The binder covered one face of a BolA family protein from Hylemonella sp., a surface formed by a helix, the adjoining strand and their flanking loops. Two arginines lay toward one end of this surface, and mostly uncharged side chains lay toward the other. All structures and outcomes reported here were computed rather than measured, and real binding may differ.

Target sequence: MTQDLSQLANRMAERLQDRLQPTQLEVIDESAAHAGHVGSNGTPYGTHFRVRIATPLFTDLTRVARHRLVYDALQDFIAQGVHAIAIETR

Starting binder sequence: GLSFKEEAQEIKKEIEKLAKKFKGSEKILELVKKSLNAPKNQREAVIEALLELLEQLYTAFYSKYKGPVDITIFPPDKNGGLQEYTFTIEKQ

In the starting model, the binder's first helix lay against target T62, R63, V64 and R68, while its third helix ran from target R63 past H67 and Y71 to I78 and H83. Each variant was made from, and compared with, the best design up to that point, called the reference.

## Variant 1: E7R

The E7R mutation sharply decreased predicted affinity. In the binder's first helix, E7 had formed a salt bridge with target R63. With arginine there, no reliable bound arrangement was obtained, so new contacts could not be assessed. Replacing an attraction with repulsion between two positive side chains was a likely cause. The starting design remained the reference.

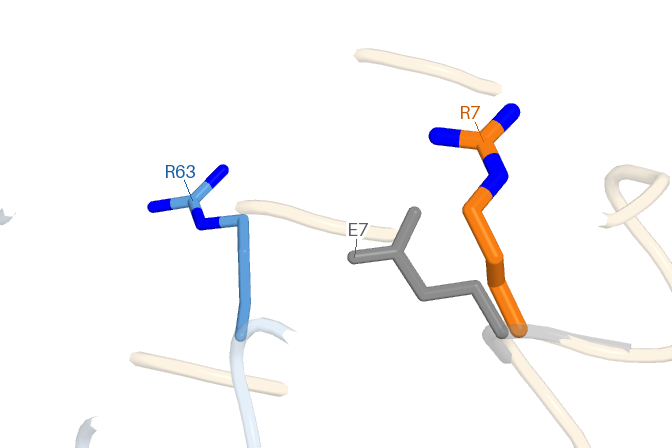
E7R is shown beside target R63, with the old side chain in gray, the new one in orange and the target in blue. Here and below, any dashes link polar atoms that lie close in one sampled model; the text goes by what most predictions agree on, which may be fewer bonds.

## Variant 2: K17R+P75M

K17R+P75M was a better predicted binder and became the reference. Binder K17, in the first helix, had placed its positive charge close to target R68, whereas R17 made only marginal contact with that residue. Position 75, in the binder's first strand, had no consistent target contact as either proline or methionine. Repulsion near R68 may have eased, although arginine is also positive, and the effects of the two mutations could not be separated.

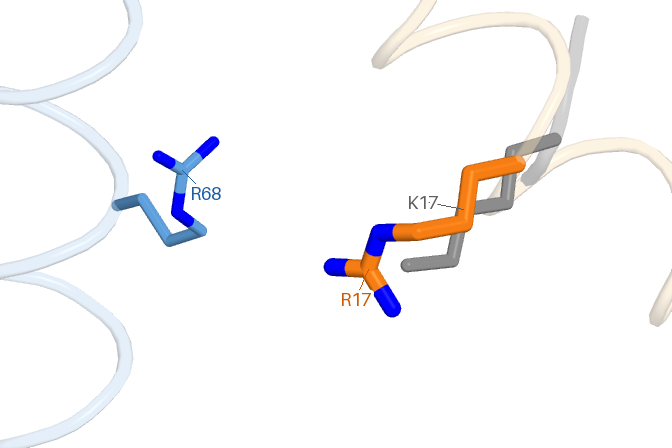
K17R is shown with target R68.

## Variant 3: E14D

E14D was predicted to be harmful and was not retained. Like the original glutamate, the aspartate in the binder's first helix rested against target V64 and formed a salt bridge with R68. Farther along the interface, binder Y62 lost contact with target Y71. The local contacts did not explain the decline, though a side chain shorter by one carbon may have reached R68 with less favorable geometry.

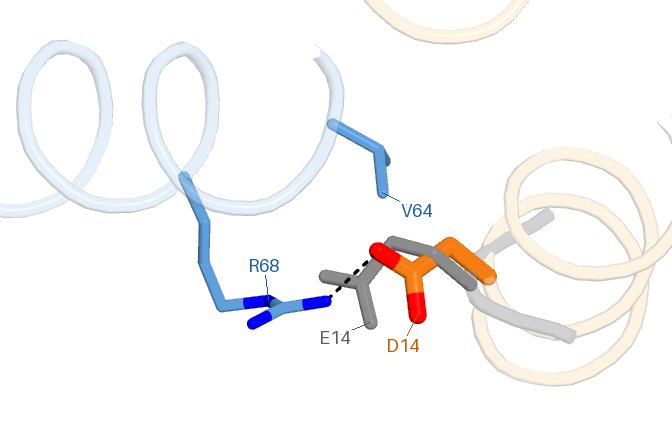
E14D is shown with target V64 and R68.

## Variant 4: E14Q

With E14Q, predicted affinity decreased greatly, and the reference was unchanged. Glutamine stayed against target V64, but the salt bridge to R68 became a hydrogen bond. Binder L51 gained contact with V64, while binder E55 and Y62 no longer packed against target H67 and Y71, respectively. Glutamine has the length of glutamate without its charge, and aspartate has the charge without the length. The two results suggested that both properties mattered, and charge more so.

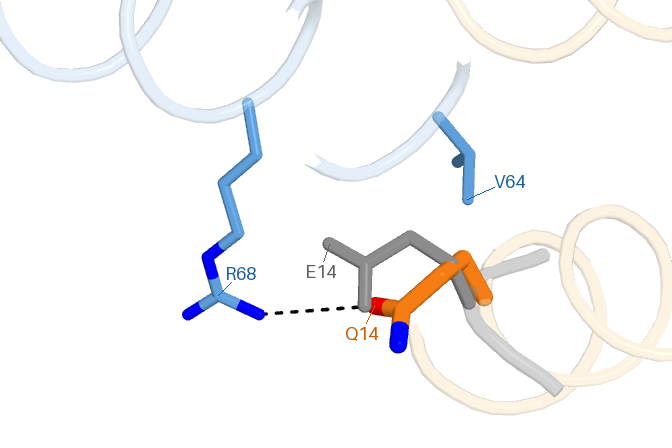
E14Q is shown with target V64 and R68.

## Variant 5: S35A

S35A was predicted to be harmless but offered no clear gain, so it was not carried forward. Neither serine nor alanine at this position in the binder's second helix engaged the target consistently, so removing the hydroxyl group cost no interface contact.

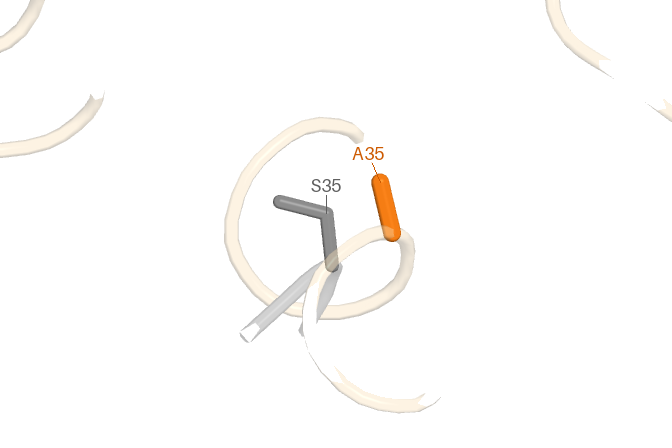
S35A is shown with no target residue near enough to draw.

## Variant 6: T59I

The T59I mutation increased predicted affinity and was added to the reference. In the binder's third helix, T59 had touched only target H83. Isoleucine kept that contact and also reached target I78, A84 and I85. Elsewhere, binder Y62 gained packing against target D72, and binder E55 lost contact with target A86. Isoleucine is branched like threonine but larger and nonpolar, so it probably filled the largely hydrophobic space between the target's helix and strand more completely.

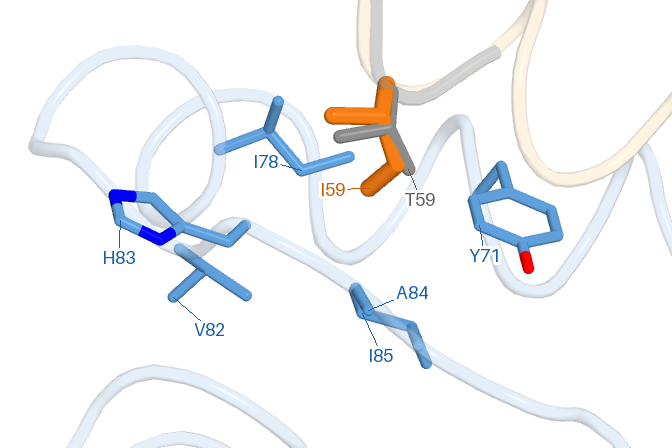
T59I is shown among target Y71, I78, V82, H83, A84 and I85.

## Variant 7: I73V

I73V left predicted affinity about the same and was not adopted. The mutation removed one carbon from a side chain in the binder's first strand, where neither residue made lasting contact with the target.

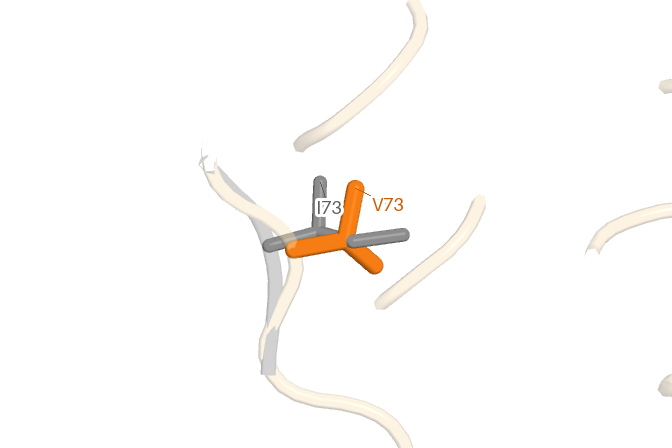
I73V is shown with no target residue in close range.

## Variant 8: E7Q+Y62L

E7Q+Y62L was a far poorer predicted binder than the reference and was discarded. Binder Q7 only grazed target R63, so that salt bridge was lost. In the binder's third helix, Y62 had packed against target Y71, D72, Q75 and I78 and hydrogen-bonded to D72. Leucine, which lacks the ring and hydroxyl group, kept only the contacts with Q75 and I78.

New contacts between binder L54 and target V64, and between binder I59 and target Y71, evidently did not compensate. The result agreed with E7R in suggesting a preference for negative charge at position 7, but either mutation could have caused the decline.

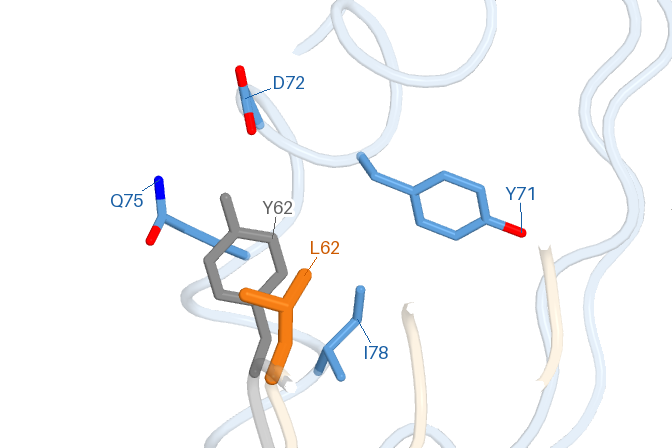
The Y62L mutation is shown with target Y71, D72, Q75 and I78.

## Variant 9: Y62D+T86I

Y62D+T86I was predicted to be highly damaging, and the reference stood. Binder D62 hydrogen-bonded to target Y71 and Q75 and packed against Q75 and I78, but the tyrosine's contacts with D72 disappeared. Position 86, in the binder's second strand, had no stable target contact before or after mutation.

Other contacts were rearranged: binder I47 and L51 gained target R63 and V64, respectively, binder E55 exchanged target Y71 for A86, and binder E14 lost V64. Placing a small, negative side chain near the acidic target D72 was a plausible cause of the decline, although an indirect effect of T86I could not be excluded.

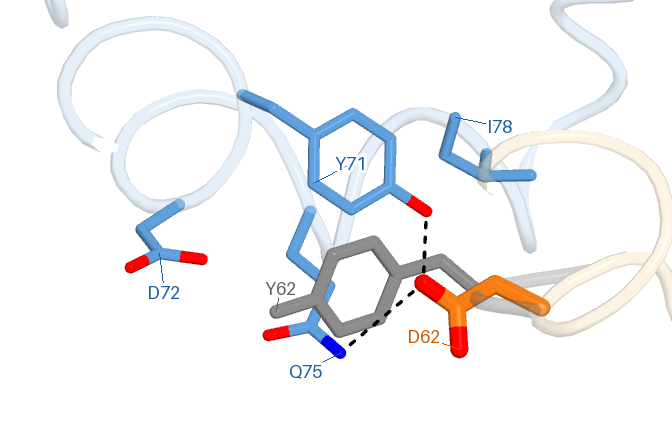
The Y62D mutation is shown with target Y71, D72, Q75 and I78.

## Variant 10: I11A

I11A was predicted to be advantageous and joined the reference. In the binder's first helix, I11 had packed against target V64, which alanine scarcely reached. In the third helix, however, binder L51 and L54 gained contact with V64, and I47 with target R63. Binder E55 lost its hydrogen bond and packing with target H67, and binder Y62 lost contact with target Y71. The smaller side chain may have let the third helix settle around V64, trading a polar interaction for hydrophobic packing.

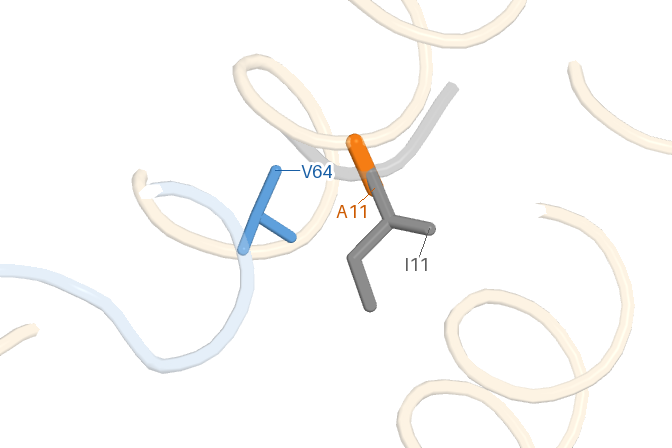
I11A is shown with target V64.

## Variant 11: Y58F+Y62H

Predicted affinity decreased substantially with Y58F+Y62H, and neither mutation was kept. Both lay in the binder's third helix. Y58 had rested against target R68 and Y71, whereas F58 contacted Y71, Q75 and I78 but not R68. Binder H62 still packed against Q75 and I78 and formed a hydrogen bond to Q75, but it no longer engaged target D72. Binder E55 gained a hydrogen bond to the backbone of target I85.

All three replacements of Y62 thus lost D72, suggesting that tyrosine's long reach and hydroxyl group suited this site. Each came with a second mutation, however, so that contribution was never isolated.

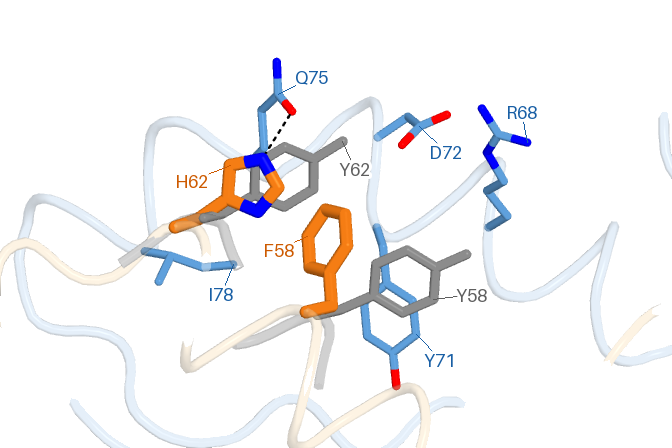
Y58F and Y62H are shown with target R68, Y71, D72, Q75 and I78.

## Variant 12: K13D

K13D was predicted to be tolerated, without a benefit that would change the reference. Position 13 lay in the binder's first helix beside E14, but neither lysine nor aspartate contacted the target steadily. This probably explained why a charge reversal mattered so little here compared with position 7.

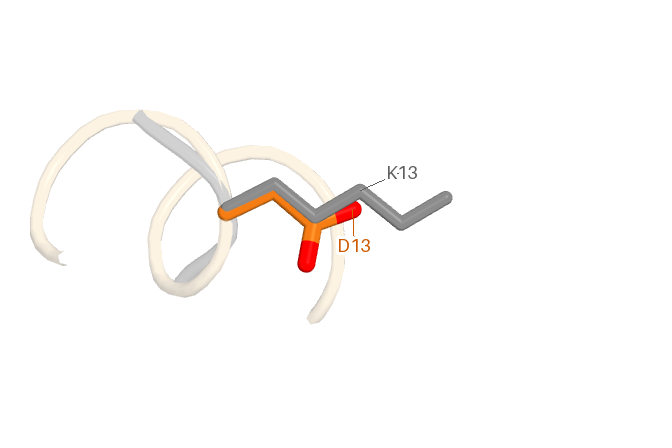
K13D is shown with no target residue close enough to include.

## Variant 13: E55Y+I59K

E55Y+I59K was predicted to be very harmful and was set aside. In the binder's third helix, E55 had contacted only target Y71. Tyrosine also reached target H83, A84 and I85 and hydrogen-bonded to the backbone of V82 and H83. Binder K59 kept contact with target I78 and hydrogen-bonded to the H83 backbone, but gave up isoleucine's packing against H83, A84 and I85.

Binder E7 and A11 gained contacts with target R63 and V64, respectively. Binder E10 lost its hydrogen bond to target T62, binder Y62 its packing against target D72, and binder K64 its contact with target A79. A charged lysine may have been ill suited to the space that isoleucine had filled, or the bulky tyrosine may have shifted the helix.

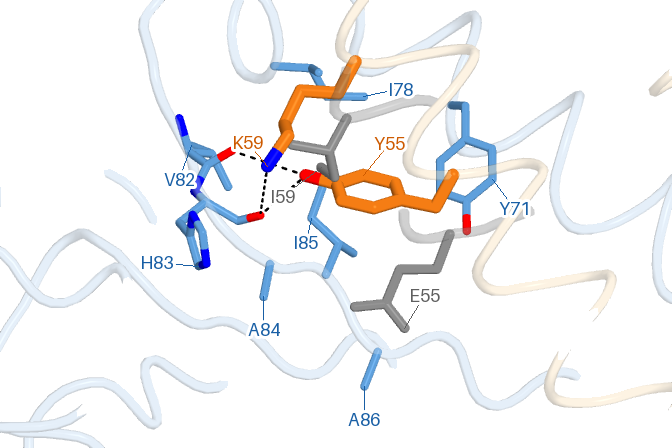
E55Y and I59K are shown with target Y71, I78, V82, H83, A84, I85 and A86.

## Variant 14: Q42V

Q42V had little effect on predicted affinity and was not retained. This binder loop position made no persistent target contact with either side chain. Binder E7 gained packing and a backbone hydrogen bond with target R63, while binder E10 lost its hydrogen bond to target T62, changes that were either minor or offsetting.

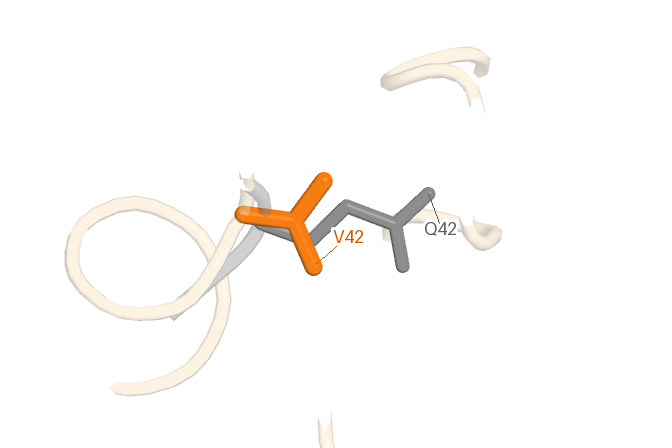
Q42V is shown with no target residue nearby to draw.

## Variant 15: I15M+E30K

I15M+E30K was about as good a predicted binder as the reference, which stayed in place. These positions, in the binder's first and second helices, had no regular target contacts before or after mutation. Binder Y62 regained target Y71, and binder E10 lost its hydrogen bond to target T62. Binder E7 exchanged its salt bridge with target R63 for packing and a backbone hydrogen bond, suggesting that the glutamate could engage R63 in more than one way.

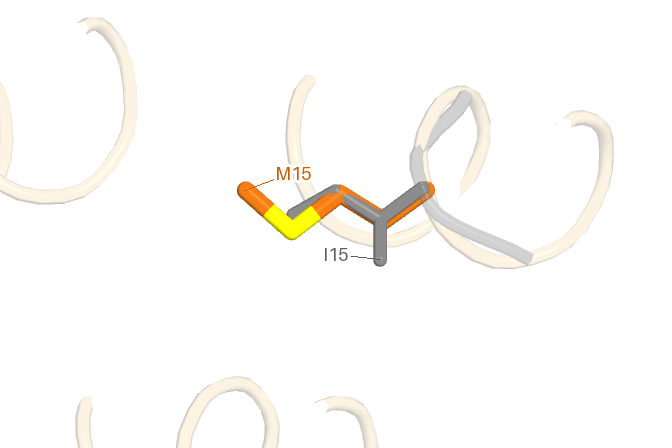
The I15M mutation is shown with no target residue within drawing range.

## Variant 16: I73V

On the reference that now carried I11A, I73V was again predicted to be neutral and was not adopted. This binder strand position still lacked consistent target contact, and a new hydrogen bond from binder E7 to the backbone of target R63 brought no evident benefit.

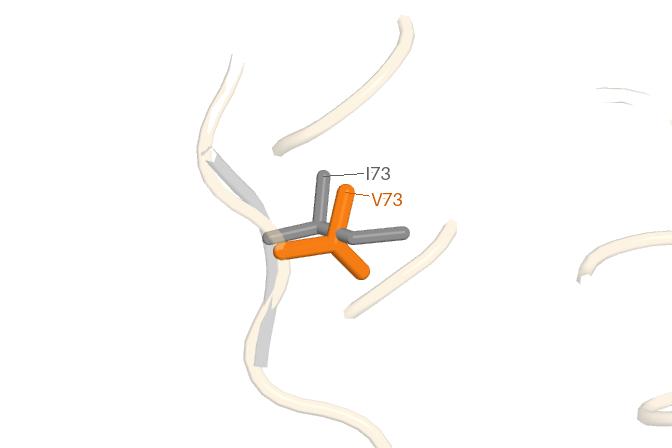
I73V is shown, again with no target residue near enough to draw.

## Final design and target preferences

The best design overall was variant 10, which carried I11A+K17R+T59I+P75M. It was a far better predicted binder than the starting design, and its interface was modelled with confidence.

Final binder sequence: GLSFKEEAQEAKKEIERLAKKFKGSEKILELVKKSLNAPKNQREAVIEALLELLEQLYIAFYSKYKGPVDITIFMPDKNGGLQEYTFTIEKQ

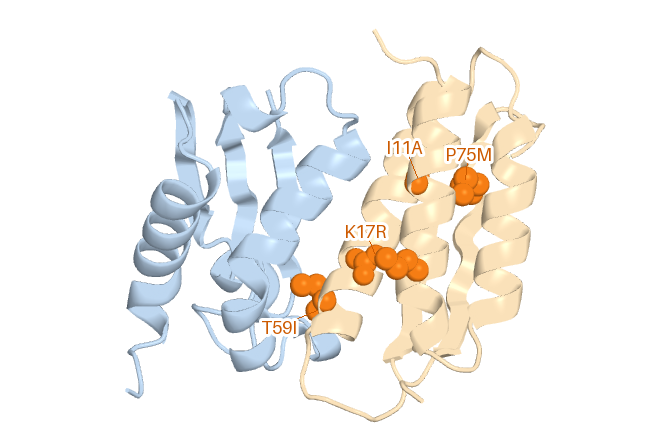
The whole final complex is shown with the target in pale blue, the binder in pale orange and side chains that differ from the start as orange spheres.

At the positive end of the target surface, the predictions favored glutamate at binder positions 7 and 14, facing target R63 and R68. Binder E44 also paired with R63, and binder E10 hydrogen-bonded to target T62, though neither was mutated. Around target V64, a small residue at binder position 11 was preferred, with leucines at 51 and 54 supplying hydrophobic contact. Toward the other end, the predictions favored a branched, nonpolar side chain at binder position 59, against target I78, H83, A84 and I85. Less certainly, they favored keeping binder Y58 against target R68 and Y71, and binder Y62 within reach of target D72.

The predictions argued against a positive charge at binder position 7 and against shortening or neutralizing E14. Variants that replaced binder Y62, or combined tyrosine at 55 with lysine at 59, also fared poorly despite forming new contacts. Variants confined to positions away from the interface left predicted affinity essentially unchanged.